Replacing residues in a nanobody against a PepSY domain-containing protein

Target, a PepSY domain-containing protein from unclassified Marinobacterium: MPSNAGENLSQREARELLESGHILSLSELHGRHAETFTGKILDLELERKDGKLIYEFEVLGSDGEVREYYIDAASGELLEEKLED

Starting nanobody, numbered sequentially along the chain: QVQLQESGGGLVQAGGSLRLSCAASGRTPSIEVMGWFRQAPGKEREFVAAILLVFGSTYDADSVKGRFAISRDNAKNTVYLQMNSLKPEDTAVYYCAAEAGVLHFFDEEDFDYWGQGTQVTVSS

Predicted complex (target, then binder):
């Protein structure tokens, strides 16, 4: 099933949230999930969905598969991982 | 405040190579993306290449794929643009850009910090 799309945030909104400490930086996420992010980042979005701020990563792995990762932007918790088809 | 200083531009014959450098300095929040844009006379500024500094992923405009390569030296807070097989169409002012945010890395309105530019001229 396709997930419901949240509301994508603008770069300005994302920067304000980062500067205020409401969300983790890419560097912080990398440190927490280094084994998850072992491929090329094809796309990265920040969205607001159901009152949560969510990072969505699309990653091309060395196995040739593309995976989507959904991470709580405030806590850094990996919420969902799925193969893209 | 982040300050970006480009270097390495100049005059080169078609088919030749140049390497541009962009050094970042100043008080930074975490810079997450650096990249290059270019502007030819009478044209709008266009994306050339970008790199995610921590992740290492790189992105190139279609017009330069296979000819240009962006890379980084995080110890020096510097990114490089290796430009090979240069064509007269590559003649432009090349601008370094940097962003602390996390979205849509490749549109010029997504970048908050800009260098003053370095001229690249490719003669036929």
């Amino acid at each position: 099933m396709p997930s419901n799309a949240g509301e994508n945030l603008s770069q300005r909104e994302a920067r304000e949230l980062l500067e205020s400490g409401h969300i983790l930086s890419l560097s912080e996420l990398h440190g927490r999930h280094a084994e998850t992010f072992t491929g090329k980042i094809l796309d990265l979005e920040l969205e607001r969905k159901d009152g949560k701020l969510i990072y969505e990563f699309e990653v091309l792995g060395s196995d040739g598969e593309v995976r989507e990762y959904y991470i709580d932007a405030a806590s850094g918790e990996l919420l969902e991982e799925k193969l893209e088809d | 405040q982040v300050q970006l200083q480009e270097s390495g531009g100049g005059l080169v014959q078609a088919g030749g190579s140049l390497r541009l450098s962009c050094a970042a300095s100043g008080r930074t929040p975490s810079i997450e993306v650096m990249g290059w844009f270019r502007q030819a006379p009478g044209k709008e500024r266009e994306f050339v290449a970008a790199i995610l500094l921590v992740f290492g992923s790189t992105y190139d405009a279609d017009s330069v794929k296979g000819r240009f390569a962006i890379s980084r030296d995080n110890a020096k807070n510097t990114v490089y643009l290796q430009m090979n097989s240069l064509k007269p169409e590559d003649t432009a002012v090349y601008y370094c850009a940097a962003e602390a945010g996390v979205l849509h890395f490749f549109d010029e309105e997504d970048f908050d910090y800009w260098g003053q530019g370095t001229q690249v001229t490719v003669s036929s």

All structures and effects were computed, not measured, with each effect coming from a comparison of predicted interfaces.

Design 1. With Y59M, G101D and V102A, predicted affinity fell far below that of the starting nanobody, the current lead. Y59 had rested on target K40 and I41, G101 had grazed Q11, and V102 had touched Q11, L26 and L44. No reliable pose emerged to show which replacement mattered.

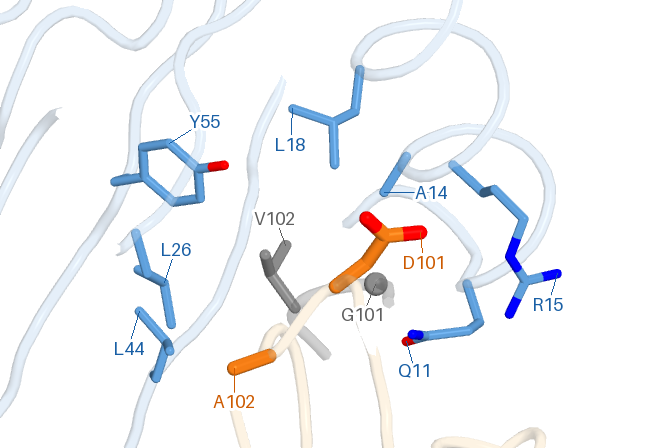
G101D and V102A near target Q11, L26 and L44, with old side chains gray, new ones orange and target residues blue. Only one of the repeated predictions is pictured each time, with dashes for its possible hydrogen bonds; the description keeps to bonds found in a majority of the models.

Design 2. E32V, S57Y and V102F were predicted to make the binder far less potent. Valine could not supply E32's side-chain hydrogen bonds to target L26 and S27, and two large rings may have caused crowding, but the pose was too uncertain to tell.

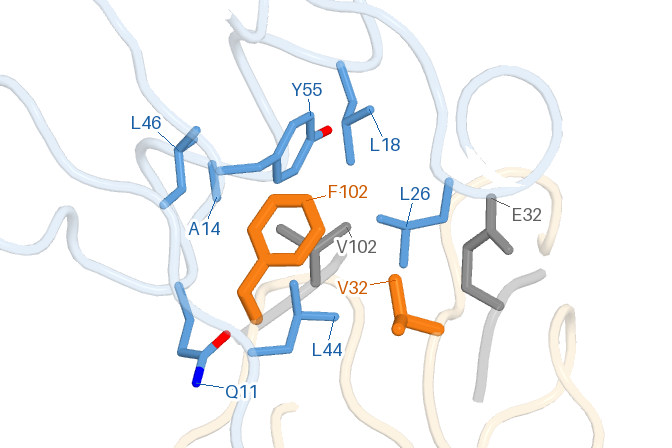
V102F and E32V with target Q11, L26 and L44.

Design 3. Under L52F, Y59S and E99V, the modelled interface became weaker. L52 and Y59 had both contacted target I41, while E99 had only brushed Q11 and R15. Another uncertain pose left the cause open.

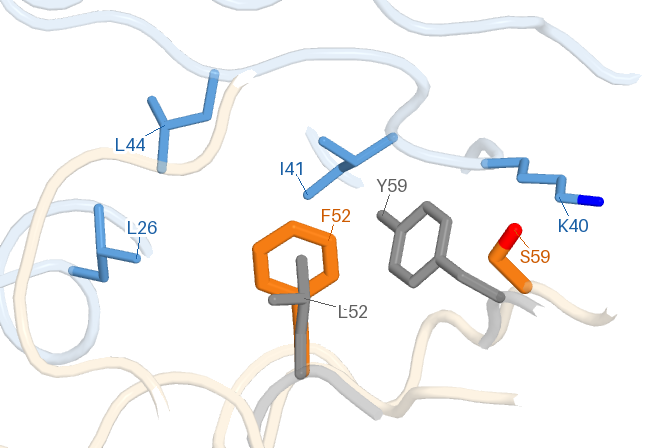
Y59S and L52F with target K40, I41 and L44.

Design 4. G101V was expected to improve binding, and became the current lead. Where glycine had grazed target Q11, valine hydrogen-bonded to it through the backbone and packed against helical A14 and L18. The binder's L103 also gained a backbone pairing with target L46. Covering nonpolar helix surface from CDR3 probably outweighed the hydrogen bonds lost to target S27 and I41.

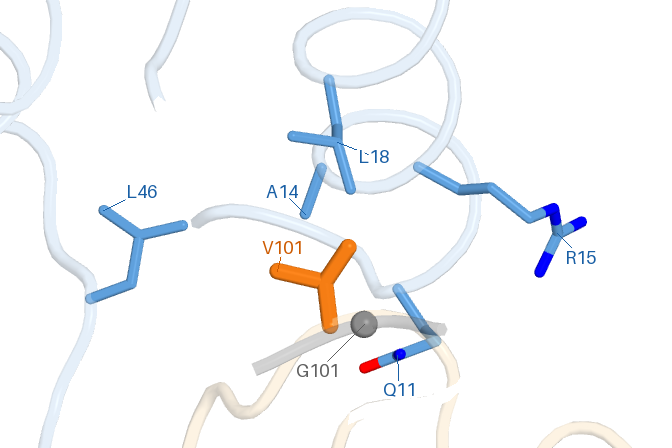
G101V with target Q11, A14 and L18.

Design 5. With V102A, the binder was predicted to bind about as well, and the current lead stayed. Alanine kept valine's contact with target L44 and added a backbone hydrogen bond to Y55, while the binder's D112 lost one to Q11. A methyl group apparently sufficed here.

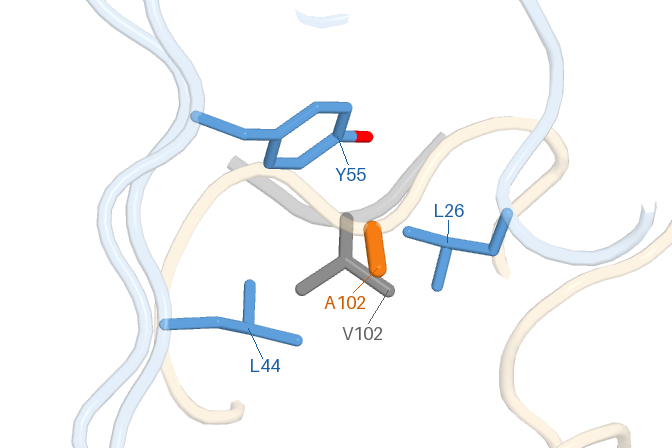
V102A with target L26, L44 and Y55.

Design 6. H104L roughly matched the current lead in predicted binding and was not kept. Contact at this CDR3 position moved from target E45 to D43 and L44. The binder's E32 regained hydrogen bonds to target S27, but L103 lost its pairing with L46, possibly an even trade.

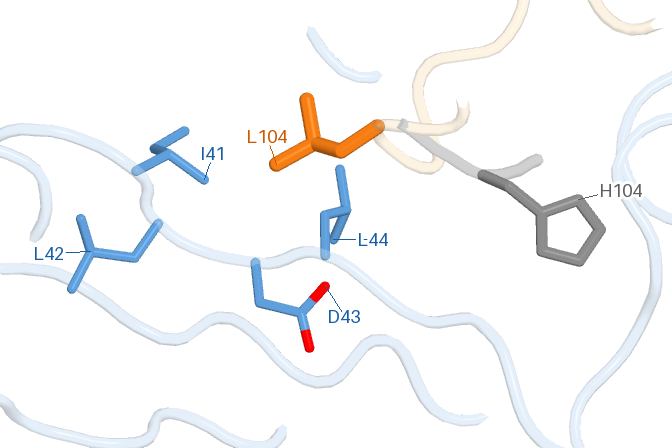
H104L with target D43 and L44, the old binder laid onto the new pose.

Design 7. For the V54A, V102A and D112E variant, predicted affinity rose, making it the current lead. In CDR2, A54 lay against target L26 and S27 instead of S27 and H30. A102 again bonded to target Y55, and the longer E112 kept the salt bridge to R15 while also packing against it. Since V102A alone had been neutral, the gain probably required at least one of the other replacements.

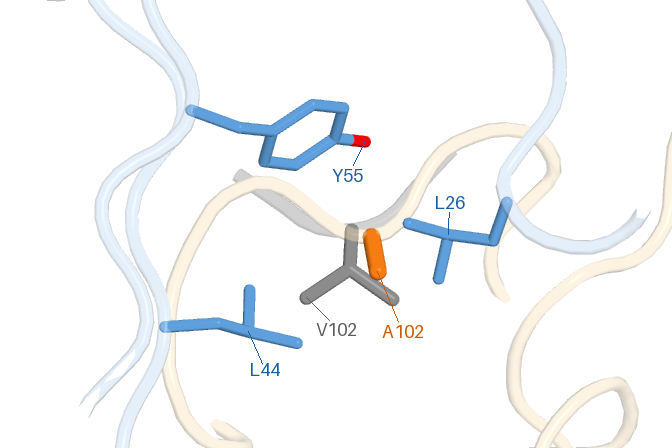
V102A with target L26, L44 and Y55.

Design 8. F55W, Y59S and D110T made the binder far less potent in the prediction. W55 kept phenylalanine's contacts and added target L29, and T110 kept a backbone bond to Q11. S59, however, lost tyrosine's hold on target K40 and I41, and neighboring T58 let go of K40. Releasing this strand may have been costly, though no replacement was isolated.

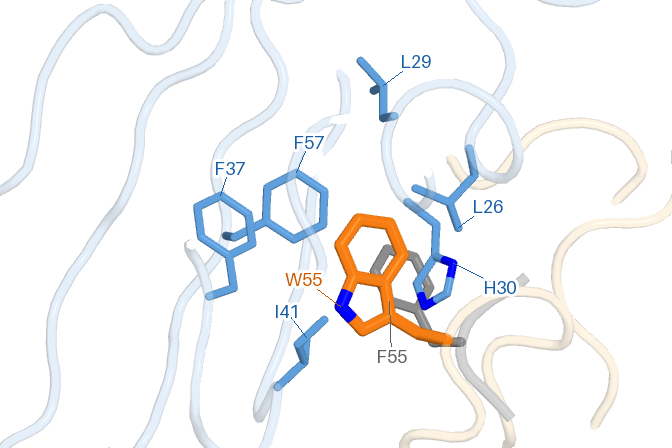
F55W with target L26, L29, H30, F37, I41 and F57.

Design 9. Under L52Y, the computed interface became weaker. Leucine in CDR2 had spanned target I41 and L44, whereas tyrosine touched I41 and L26. The binder's A102 also lost L44, suggesting that the ring fitted poorly where the two loops met the target.

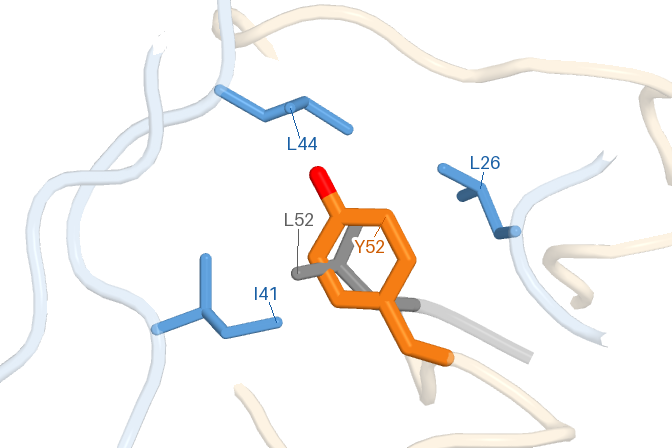
L52Y with target L26, I41 and L44.

Design 10. T58A, E99Q and E112D were expected to weaken binding. A58 kept its backbone bond to target K40, and Q99 remained peripheral. D112 held the salt bridge to target R15 but stopped packing against it, and the binder's L103 lost its pairing with L46. The shorter acid may have contributed.

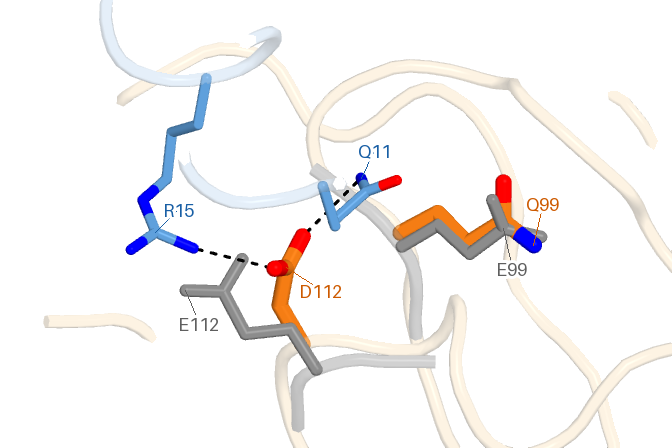
E112D and E99Q with target Q11 and R15.

Design 11. With E32D, L52N and Y59T, the binder was predicted to bind far worse. D32 preserved the contacts with target L26, but polar N52 gave up I41 and L44, and T59 made no lasting contact. CDR2 thus lost much of its grip on the target's strands, a plausible cause.

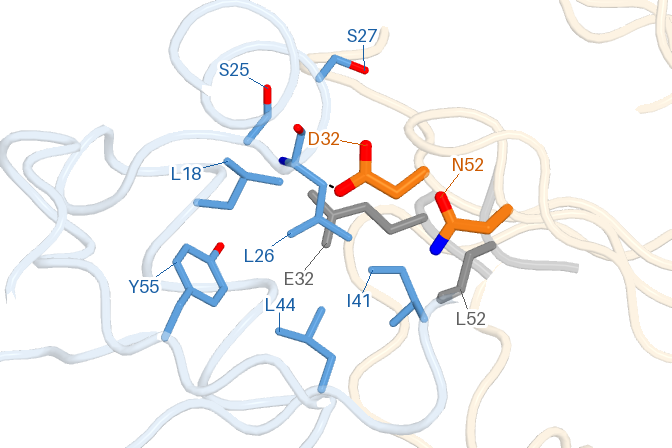
E32D and L52N with target L26, I41 and L44.

Design 12. L52T, S57G and L103K fell far short of the current lead in predicted binding. T52 lost target I41 and only skimmed L44, while position 57 stayed out of steady contact. K103 kept the backbone pairing with target L46 but traded packing against it for contacts with L9 and S10. Losing two nonpolar leucines probably hurt.

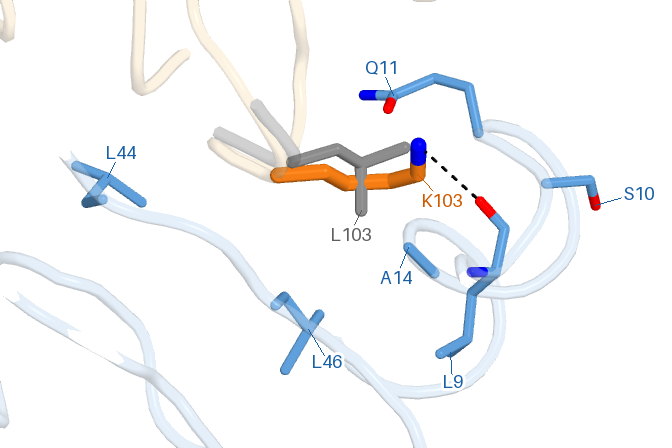
L103K with target L9, S10, Q11, A14 and L46.

Design 13. For the A54T, S57N and F105R variant, predicted affinity fell sharply, and the pose shifted. T54 touched target H30 instead of L26, and N57 reached I41. F105 had lain along target I41 through L44, but arginine turned to E45 and the L9 backbone. Its new salt bridge apparently could not make up for the combined losses.

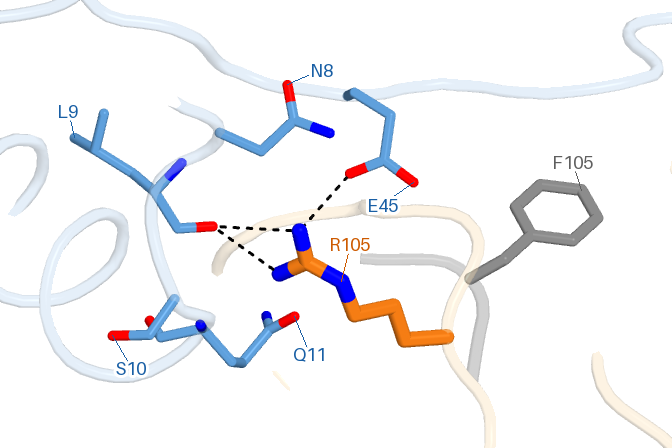
F105R with target L9 and E45, the old binder laid onto the new pose.

Design 14. A54V, L103G and H104T were predicted to make the binder less potent. V54 exchanged target L26 for H30, and T104 gained hydrogen bonds to D43 and L44. Glycine lost all of L103's contacts with target L9, Q11, A14 and L46, which may have outweighed those bonds.

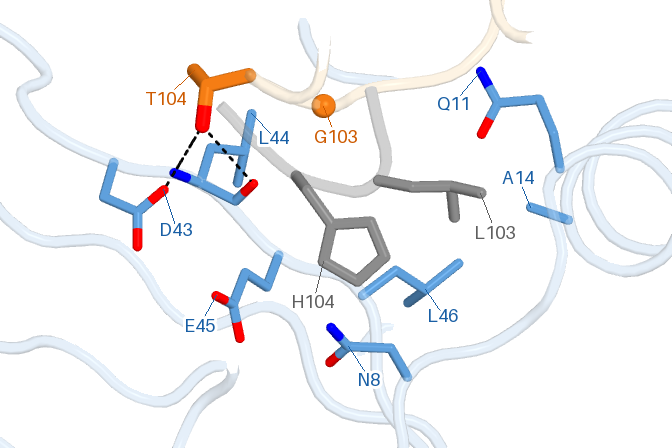
L103G and H104T with target A14, D43, L44 and L46.

Design 15. Under P29F, F55I and F105R, the modelled interface became far weaker. Position 29 in CDR1 made no lasting contact either way. I55 could not reach target F37 and F57, and R105 left the strand to hydrogen-bond with N8. Removing two well-packed aromatic rings was the likely cause.

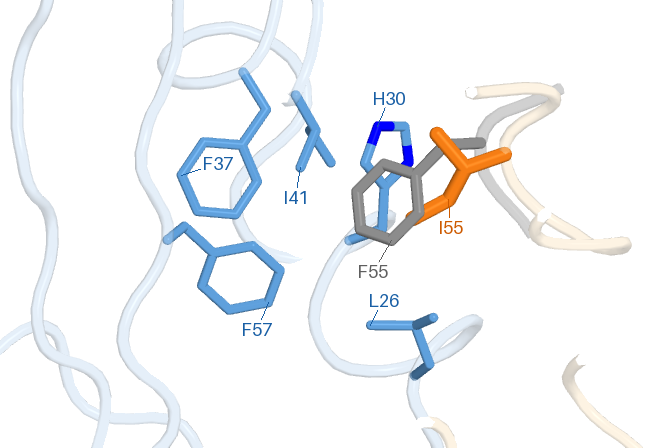
F55I with target L26, H30, F37, I41 and F57.

Design 16. A102D was expected to weaken binding. Aspartate still touched target L44 but lost alanine's backbone bond to Y55, and the binder's L52 also lost L44. A charge was probably unwelcome in this greasy spot, which had accepted valine and alanine.

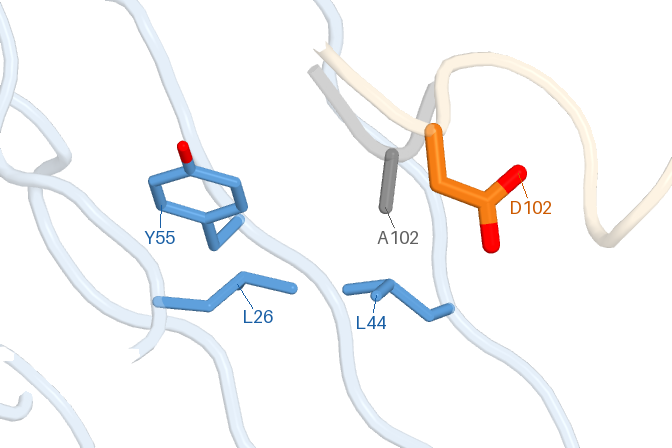
A102D with target L26, L44 and Y55.

Design 17. With D110M, the binder was predicted to bind worse. Methionine packed against target Q11 in place of aspartate's backbone hydrogen bond, while the binder's A102 and L103 lost their bonds to target Y55 and L46. The contacts did not explain these distant losses, though a change in CDR3 shape could have.

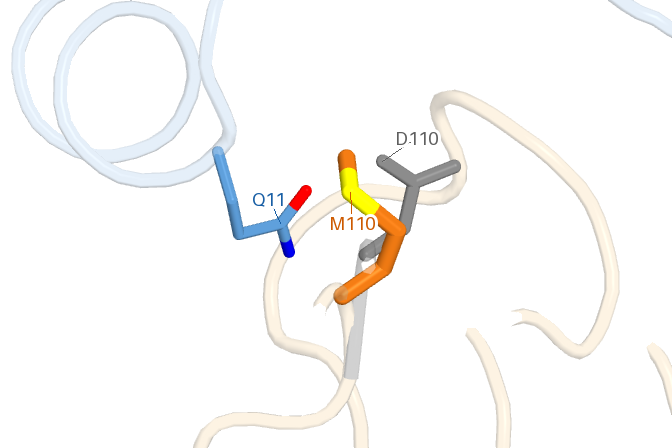
D110M with target Q11.

Design 7 was the best overall, carrying V54A, G101V, V102A and D112E. Its predicted binding was far better than that of the starting nanobody, with moderate confidence in the interface.

Final sequence: QVQLQESGGGLVQAGGSLRLSCAASGRTPSIEVMGWFRQAPGKEREFVAAILLAFGSTYDADSVKGRFAISRDNAKNTVYLQMNSLKPEDTAVYYCAAEAVALHFFDEEDFEYWGQGTQVTVSS

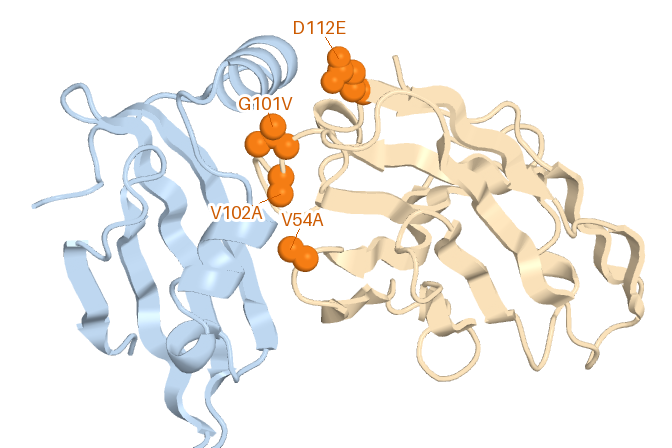
The final complex, with the target pale blue, the binder pale orange and side chains that differ from the start as orange spheres.

Against this target, the predictions favored nonpolar coverage of helices and strands, secured by backbone hydrogen bonds. In CDR3, the clearest gain came from V101 against target A14 and L18. Position 102 suited a small nonpolar side chain beside target L44, L103 bridged target A14 and L46, and F105 covered the strand from I41 to L44. The models preferred aspartate to methionine at 110, near target Q11. The lead also had glutamate at 112, paired with target R15, and alanine at 54, although neither was tested alone.

In CDR2, the predictions favored leucine at 52 against target I41 and L44, phenylalanine at 55 among target L26, H30, F37, I41 and F57, and tyrosine at 59 along target K40 and I41. They argued against tyrosine at 52 and aspartate at 102. More tentatively, because the replacements came in groups, they disfavored small polar residues at 52 or 59, replacing F55, glycine at 103, and positive charges at 103 or 105.